Side-chain substitutions in a nanobody designed against a prevent-host-death family protein

The target is a bacterial protein of the prevent-host-death family. The site combines its N-terminus, several helical and loop segments, and its C-terminal tail, and contains both acidic and hydrophobic residues.

Target sequence: MFEANCLEEQPADIVARVMEEQSPCFVTAREGVRGVLVPLDEVYTEVLETHPRVINALMKDLVRPGKDMAMYCVQVSMTDEQDAIRFTDEEGEPVLALVGAMRFLRWLEEENDEDSEEP

Starting nanobody sequence: EVQLVESGGGLVQAGGSLRLFCAASGFPVGDYHMAWLRQAPGKRREWVALIKPSGKLIYAKSVKDRFTISRDNAKNTVSLQMNSLKPEDTAIYFCAKVTLLLLNNPESWGQGTQVTVSS

Co-folded model of the target and the binder:
Amino acid sequence: MFEANCLEEQPADIVARVMEEQSPCFVTAREGVRGVLVPLDEVYTEVLETHPRVINALMKDLVRPGKDMAMYCVQVSMTDEQDAIRFTDEEGEPVLALVGAMRFLRWLEEENDEDSEEP
Amino acid sequence: EVQLVESGGGLVQAGGSLRLFCAASGFPVGDYHMAWLRQAPGKRREWVALIKPSGKLIYAKSVKDRFTISRDNAKNTVSLQMNSLKPEDTAIYFCAKVTLLLLNNPESWGQGTQVTVSS
């Protein structure tokens, strides 16, 4: 499981690793504010579809030096993780999403859980 | 304890068909996400077909409508029917017990079976 910190790593480097590994990456923007960068494919699009709202954004804005990645994590956190952000490349293809960390973990539990935790 | 053994690979002409088989032991295949992954020379391993415990099927875009994953819980096997094969399908194919966090990097997979599609 990949983890990264926006305060210690460049957004472009974090994104490059996610795209190369094709695996989710937990990104910390600041204490208590975590998102997950998810490479979009036919499986991970399912988590995106669980969100009430999906905001479209550009990959170039996500990788820009500075605090834009942290800002996106804060934005997701401020909506109680009801928003997800879908990032498109220069050709307009959706390739990456940012979702809330607690919502992503809940989705993993529901998909991998043998049964409900209800008695 | 966990073992996965693939079979059914071989050499086939473009446009042909093959059926791969995976015999699993040490766990019931029906309780887990099971996937077929493939790795071509010089490329990263990628999932191509997934069957969820619920029975829901998901395919990578590159193989959709050509490949069919299925499972037989009584025999504890997973199969991949591959139709309309193309040279770009040439790879070693692996059967894997996956989680949605480790979809492309599962902890358990077999030794693989070679599929070669000649033009």

All structures and changes in binding are computed predictions, and none has been checked by experiment. Each step makes substitutions in the template, the best nanobody so far, and is compared with it. Residues belong to the nanobody unless identified as the target's.

Step 1 puts histidine in place of Tyr32, arginine in place of Leu101, lysine in place of Leu102 and histidine in place of Asn105. The predicted effect is positive, and the variant becomes the template. Positions 32 and 102 gain partners: His32 hydrogen-bonds to target Glu114, and Lys102 joins Arg101 in forming salt bridges with target Asp115. His105 trades a hydrogen bond to target Ser23 for bonds to target Glu21. Positive charge plausibly suits the acidic tail, although no single substitution can be credited.

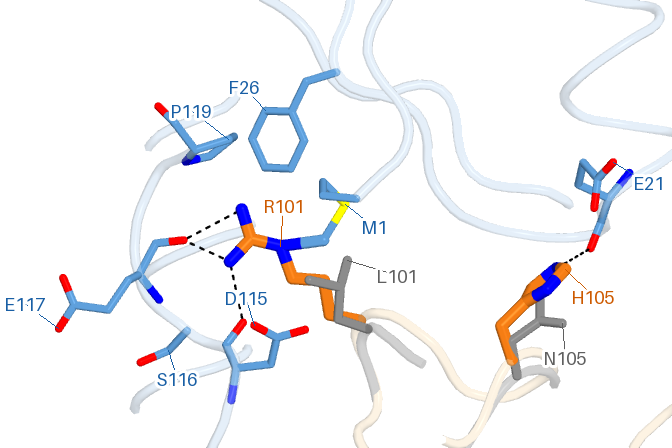
Arginine in place of Leu101 and histidine in place of Asn105 near target Met1, Glu21 and Asp115, with old side chains gray, new ones orange and target residues blue. Only one of the repeated predictions is pictured each time, with dashes for its possible hydrogen bonds; the text goes by what most predictions agree on, which may be fewer bonds.

Step 2 tries valine in place of Leu50 and phenylalanine in place of Lys97. The variant is predicted to bind much worse and cannot be placed reliably on the target. In the template, Leu50 only grazes target Val43, while Lys97 forms a salt bridge with target Glu114 that phenylalanine cannot make.

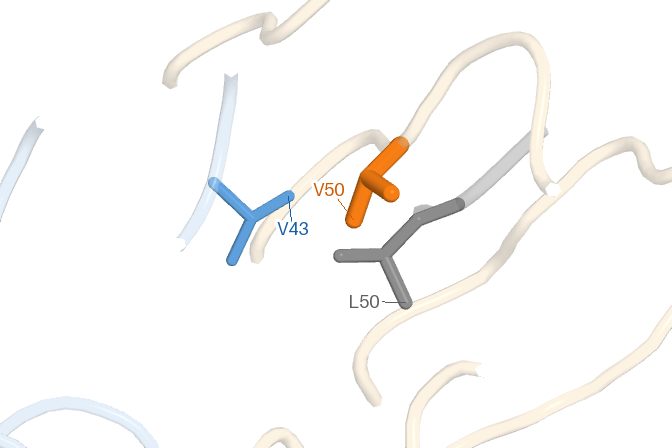
Valine in place of Leu50, beside target Val43.

Step 3 introduces lysine in place of Pro53, alanine in place of Ile58 and leucine in place of Arg101. The modelled interaction gets stronger, and all three are carried forward. Where proline had no lasting contact, Lys53 hydrogen-bonds to the backbone of target Asn112 and lies against target Glu114. The smaller Ala58 still touches target Glu42 and Val43 as the nanobody shifts. Leu101 gives up arginine's bonds to the tail and sits among target Met1, Phe104 and Leu108, a fitting environment for a nonpolar side chain.

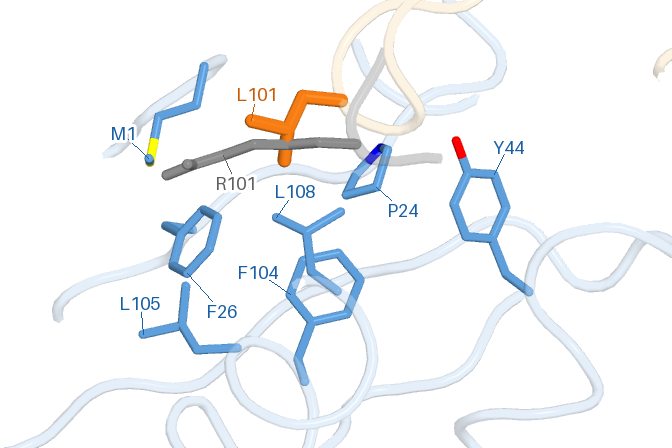
Leucine in place of Arg101, among target Met1, Phe104 and Leu108.

With valine in place of Lys53, lysine in place of Ser54 and phenylalanine in place of Leu100, step 4 is predicted to bind far more weakly. Positions 53 and 54 both lose their hold on the target. In a shifted pose, Phe100 keeps contact with target Trp107 but lacks leucine's contact with target Leu108 and its backbone hydrogen bond to target Tyr44. Either region could account for the loss.

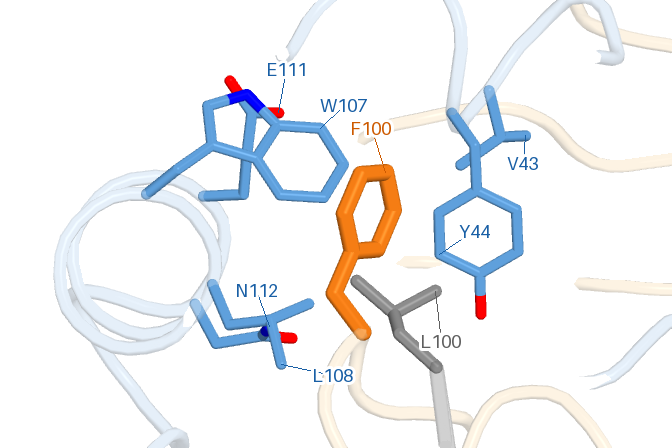
Phenylalanine in place of Leu100, near target Tyr44, Trp107 and Leu108.

Step 5 combines proline in place of Lys53, isoleucine in place of Ala58, proline in place of Leu103 and asparagine in place of His105. The predicted effect is strongly negative, and no dependable model of the complex emerges. The template's Leu103 rests on target Val43 and Tyr44 and hydrogen-bonds through its backbone to target Ser23. Proline may distort that arrangement, while the Lys53 side chain is also gone.

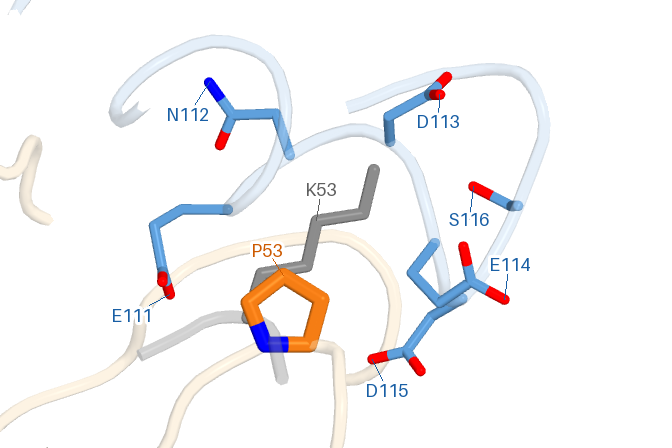
Proline in place of Lys53, near target Asn112 and Glu114.

Step 6 has proline in place of Lys53, valine in place of Ala58, asparagine in place of Lys102 and isoleucine in place of Leu103. The modelled interaction gets much weaker. The nanobody moves, and Pro53 only brushes the target's tail. Asn102 bonds to target Ser23 instead of lying against target Met1 and Phe2, and Ile103 loses target Val43. Val58 keeps alanine's partners, so the visible losses lie elsewhere.

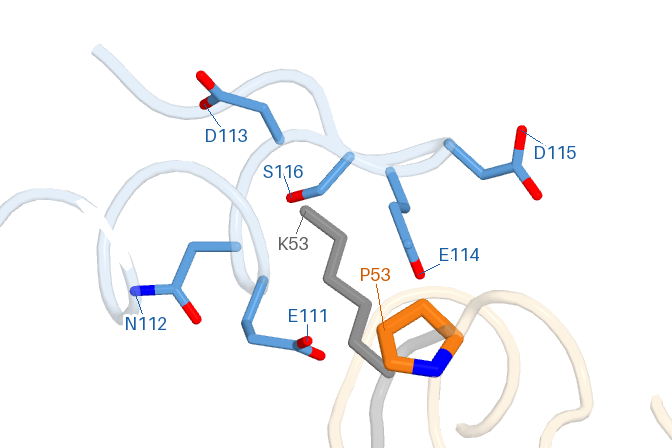
Proline in place of Lys53, alongside target Glu114 and Asp115.

Step 7 puts threonine in place of Ser54, leucine in place of Tyr59 and tyrosine in place of both Leu100 and Leu101. This variant is predicted to bind far worse, and its position on the target is uncertain. The template's two leucines cover target Phe104, Trp107 and Leu108, a hydrophobic patch that may not accommodate larger, more polar tyrosines.

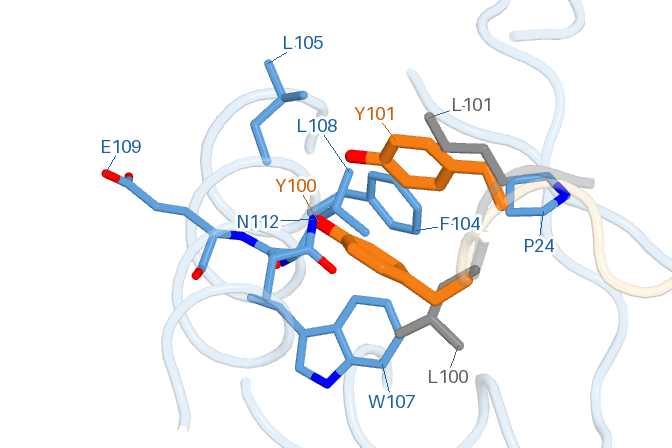
Tyrosine in place of Leu100 and Leu101, superimposed on the template's pose near target Phe104, Trp107 and Leu108.

Step 8 brings arginine in place of Lys53, histidine in place of Ala58, methionine in place of Lys102 and histidine in place of Asn104. The predicted effect is negative. Arg53 keeps the charge but not the hydrogen bond to the backbone of target Asn112, and His104 loses the bond to the backbone of target Glu21. In the altered pose, new hydrogen bonds from His58 to target Glu42 and Glu46 apparently do not compensate.

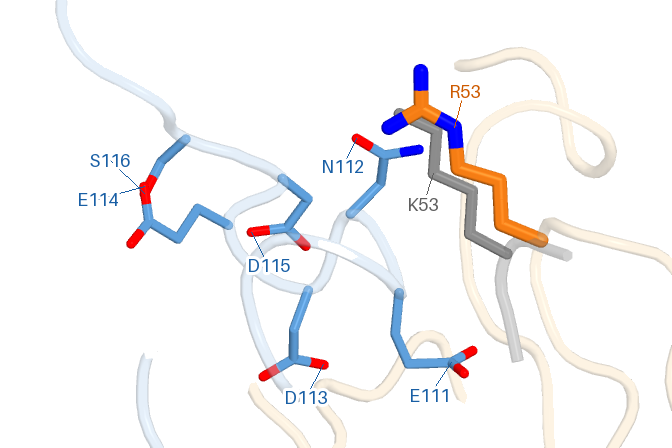
Arginine in place of Lys53, near target Asn112 and Glu114.

In step 9, with proline in place of Lys53 and isoleucine in place of Ala58, the modelled interaction gets much weaker. Pro53 touches target Asp115 but makes no hydrogen bond to target Asn112, and His33 loses its own bond to that residue. Ile58 keeps alanine's partners, although Leu50 parts from target Val43. Because Leu101 stays, this reversal shows that Lys53, Ala58 or both matter to the prediction.

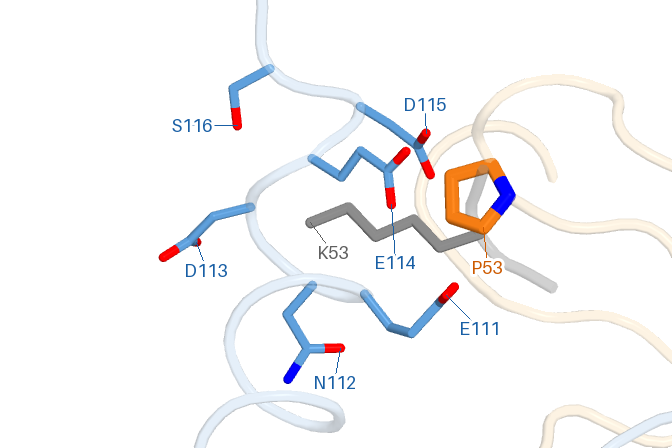
Proline in place of Lys53, with target Asn112 and Asp115.

Step 10 tests isoleucine in place of Leu100 and phenylalanine in place of Leu101. The nanobody is predicted to bind much more weakly. Ile100 loses target Glu111, as does Lys56, whereas Phe101 adds contacts with target Pro24, Phe26 and Tyr44. The contacts do not readily explain so large a drop; the patch may be sensitive to side-chain shape as well as hydrophobicity.

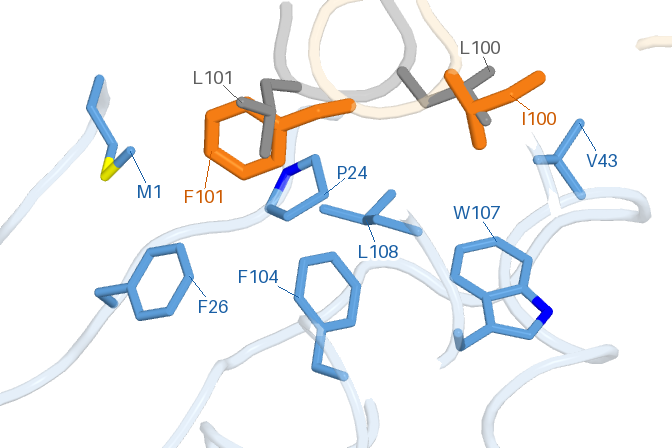
Isoleucine in place of Leu100 and phenylalanine in place of Leu101, among target Phe26, Phe104, Trp107 and Leu108.

Step 11 puts valine in place of both Gly30 and Tyr59. The variant is predicted to bind more tightly and becomes the template. Val30 makes marginal contact with target Ser116, and Val59 retains the backbone hydrogen bond to target Glu42, which needs no particular side chain. Lys53 now also lies against target Asp115. The local changes explain little, so the benefit may be indirect.

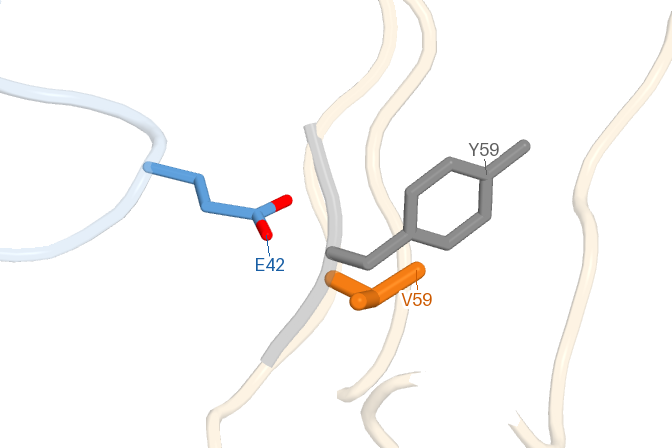
Valine in place of Tyr59, beside target Glu42.

For phenylalanine in place of Ala58 and histidine in place of Asn104, in step 12, the predicted effect is strongly negative. Phe58 reaches target Glu46, but the pose changes and Lys53 loses its salt bridge to target Asp115. His104 again touches target Gln22 instead of bonding to target Glu21. As in step 8, bulk at position 58 cannot be separated from the loss of Asn104.

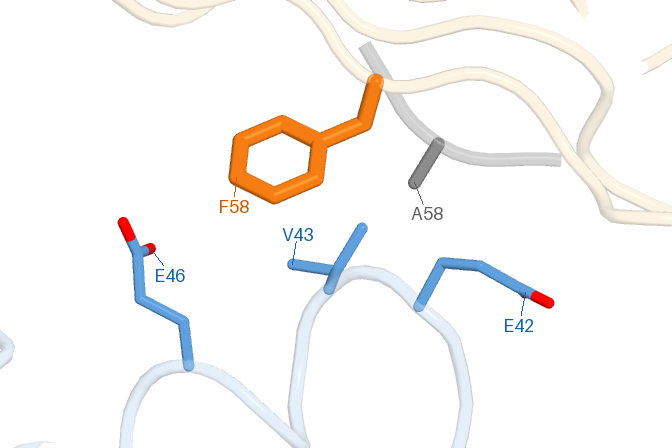
Phenylalanine in place of Ala58, near target Glu42, Val43 and Glu46.

Step 13 introduces histidine in place of Ser54, methionine in place of Leu103 and isoleucine in place of His105. The result is predicted to bind far worse. His54 gains a hydrogen bond to target Glu111, but Lys56 loses its salt bridges to target Glu111 and Glu114. Met103 only skims leucine's former partners, and the nonpolar side chain of Ile105 cannot hydrogen-bond to target Glu21.

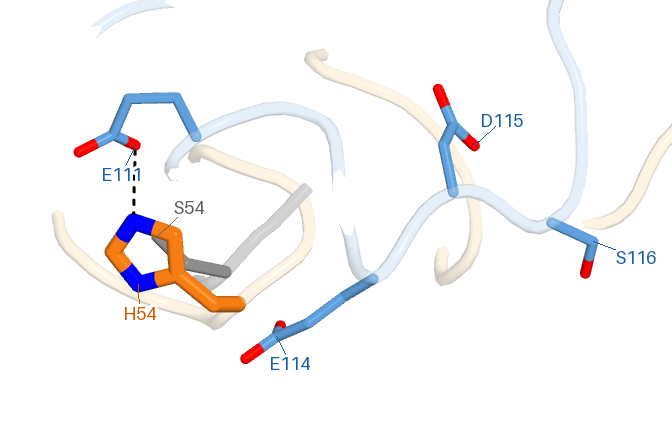
Histidine in place of Ser54, near target Glu111 and Glu114.

Step 14 has glycine in place of Val30, tyrosine in place of Val59 and serine in place of Lys102. The modelled interaction gets weaker. Ser102 hydrogen-bonds to target Ser23 but seems too short to lie along target Met1 and Phe2 as lysine does. The other substitutions undo step 11, so serine's share of the loss is unclear.

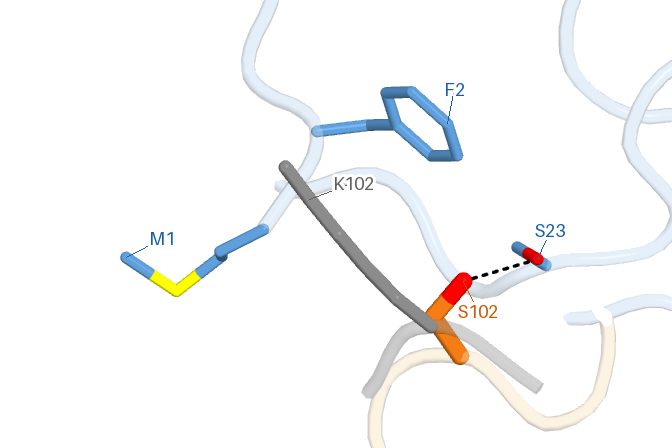
Serine in place of Lys102, with target Met1, Phe2 and Ser23.

Step 15 combines methionine in place of Gly55, serine in place of Ala58 and lysine in place of Leu100. The predicted effect is strongly negative, with no trustworthy bound arrangement. Burying a charge against target Trp107 and Leu108 would probably be costly. Gly55 has no regular partner, but replacing it could also strain its loop.

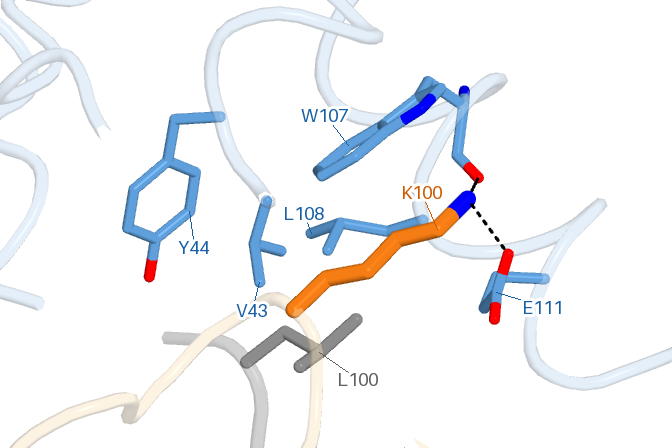
Lysine in place of Leu100, near target Trp107, Leu108 and Glu111.

With aspartate in place of Ser54 and asparagine in place of His105, step 16 is predicted to bind much more weakly. Asp54 brings a negative charge close to target Glu111, where repulsion is likely, and Lys53 loses target Glu114 and Asp115 as the nanobody shifts. Asn105 does not maintain histidine's hydrogen bond to target Glu21.

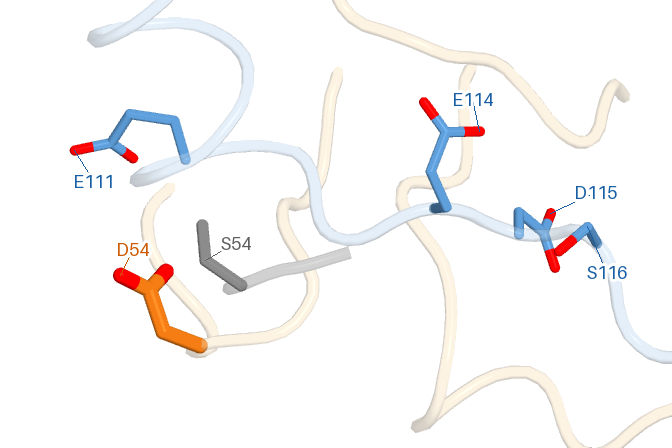
Aspartate in place of Ser54, near target Glu111 and Glu114.

Step 17 puts proline in place of Lys53, isoleucine in place of Ala58, tyrosine in place of Val59 and serine in place of Lys102. The modelled interaction gets far weaker. Pro53 forfeits the hydrogen bond to target Asn112 and the salt bridge to target Asp115. Tyr59 hardly reaches target Glu42, and Ser102 has no stable partner. Ile58 keeps its contacts, but Leu50 again separates from target Val43.

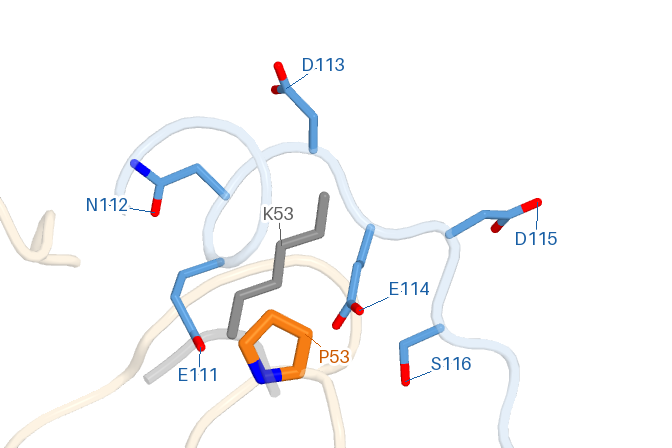
Proline in place of Lys53, beside target Asn112, Asp115 and Ser116.

The best design is the template from step 11, which is predicted to bind far better than the starting nanobody and has a confidently modelled interface. It differs from the start by Val30, His32, Lys53, Ala58, Val59, Lys102 and His105.

Final nanobody sequence: EVQLVESGGGLVQAGGSLRLFCAASGFPVVDHHMAWLRQAPGKRREWVALIKKSGKLAVAKSVKDRFTISRDNAKNTVSLQMNSLKPEDTAIYFCAKVTLLKLNHPESWGQGTQVTVSS

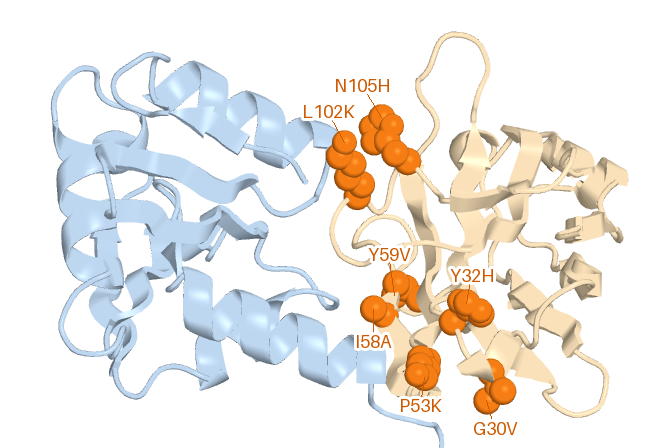
The whole final complex, with the target pale blue, the nanobody pale orange and side chains that differ from the start as orange spheres.

The predictions favor a binder that meets the target's acidic residues with a positively charged CDR2 loop. Lys52, Lys53 and Lys56 between them pair with target Glu46, Glu111, Glu114 and Asp115, with small side chains at Ser54 and Ala58. In the CDR3 loop they favor leucine at positions 100, 101 and 103, covering target Val43, Tyr44, Phe104, Trp107 and Leu108. A long side chain, Lys102, lies against the target's N-terminus, and the polar Asn104 and His105 hydrogen-bond to target Glu21.

The predictions disfavor variants that remove Lys53, put an acid at position 54, enlarge position 58, replace Asn104 or His105, or exchange the CDR3 leucines for aromatic or beta-branched residues. Lysine at position 100 and proline or methionine at 103 also occur only in variants predicted to bind much worse. Since every step changes several residues, these preferences are better supported in combination than at any one position.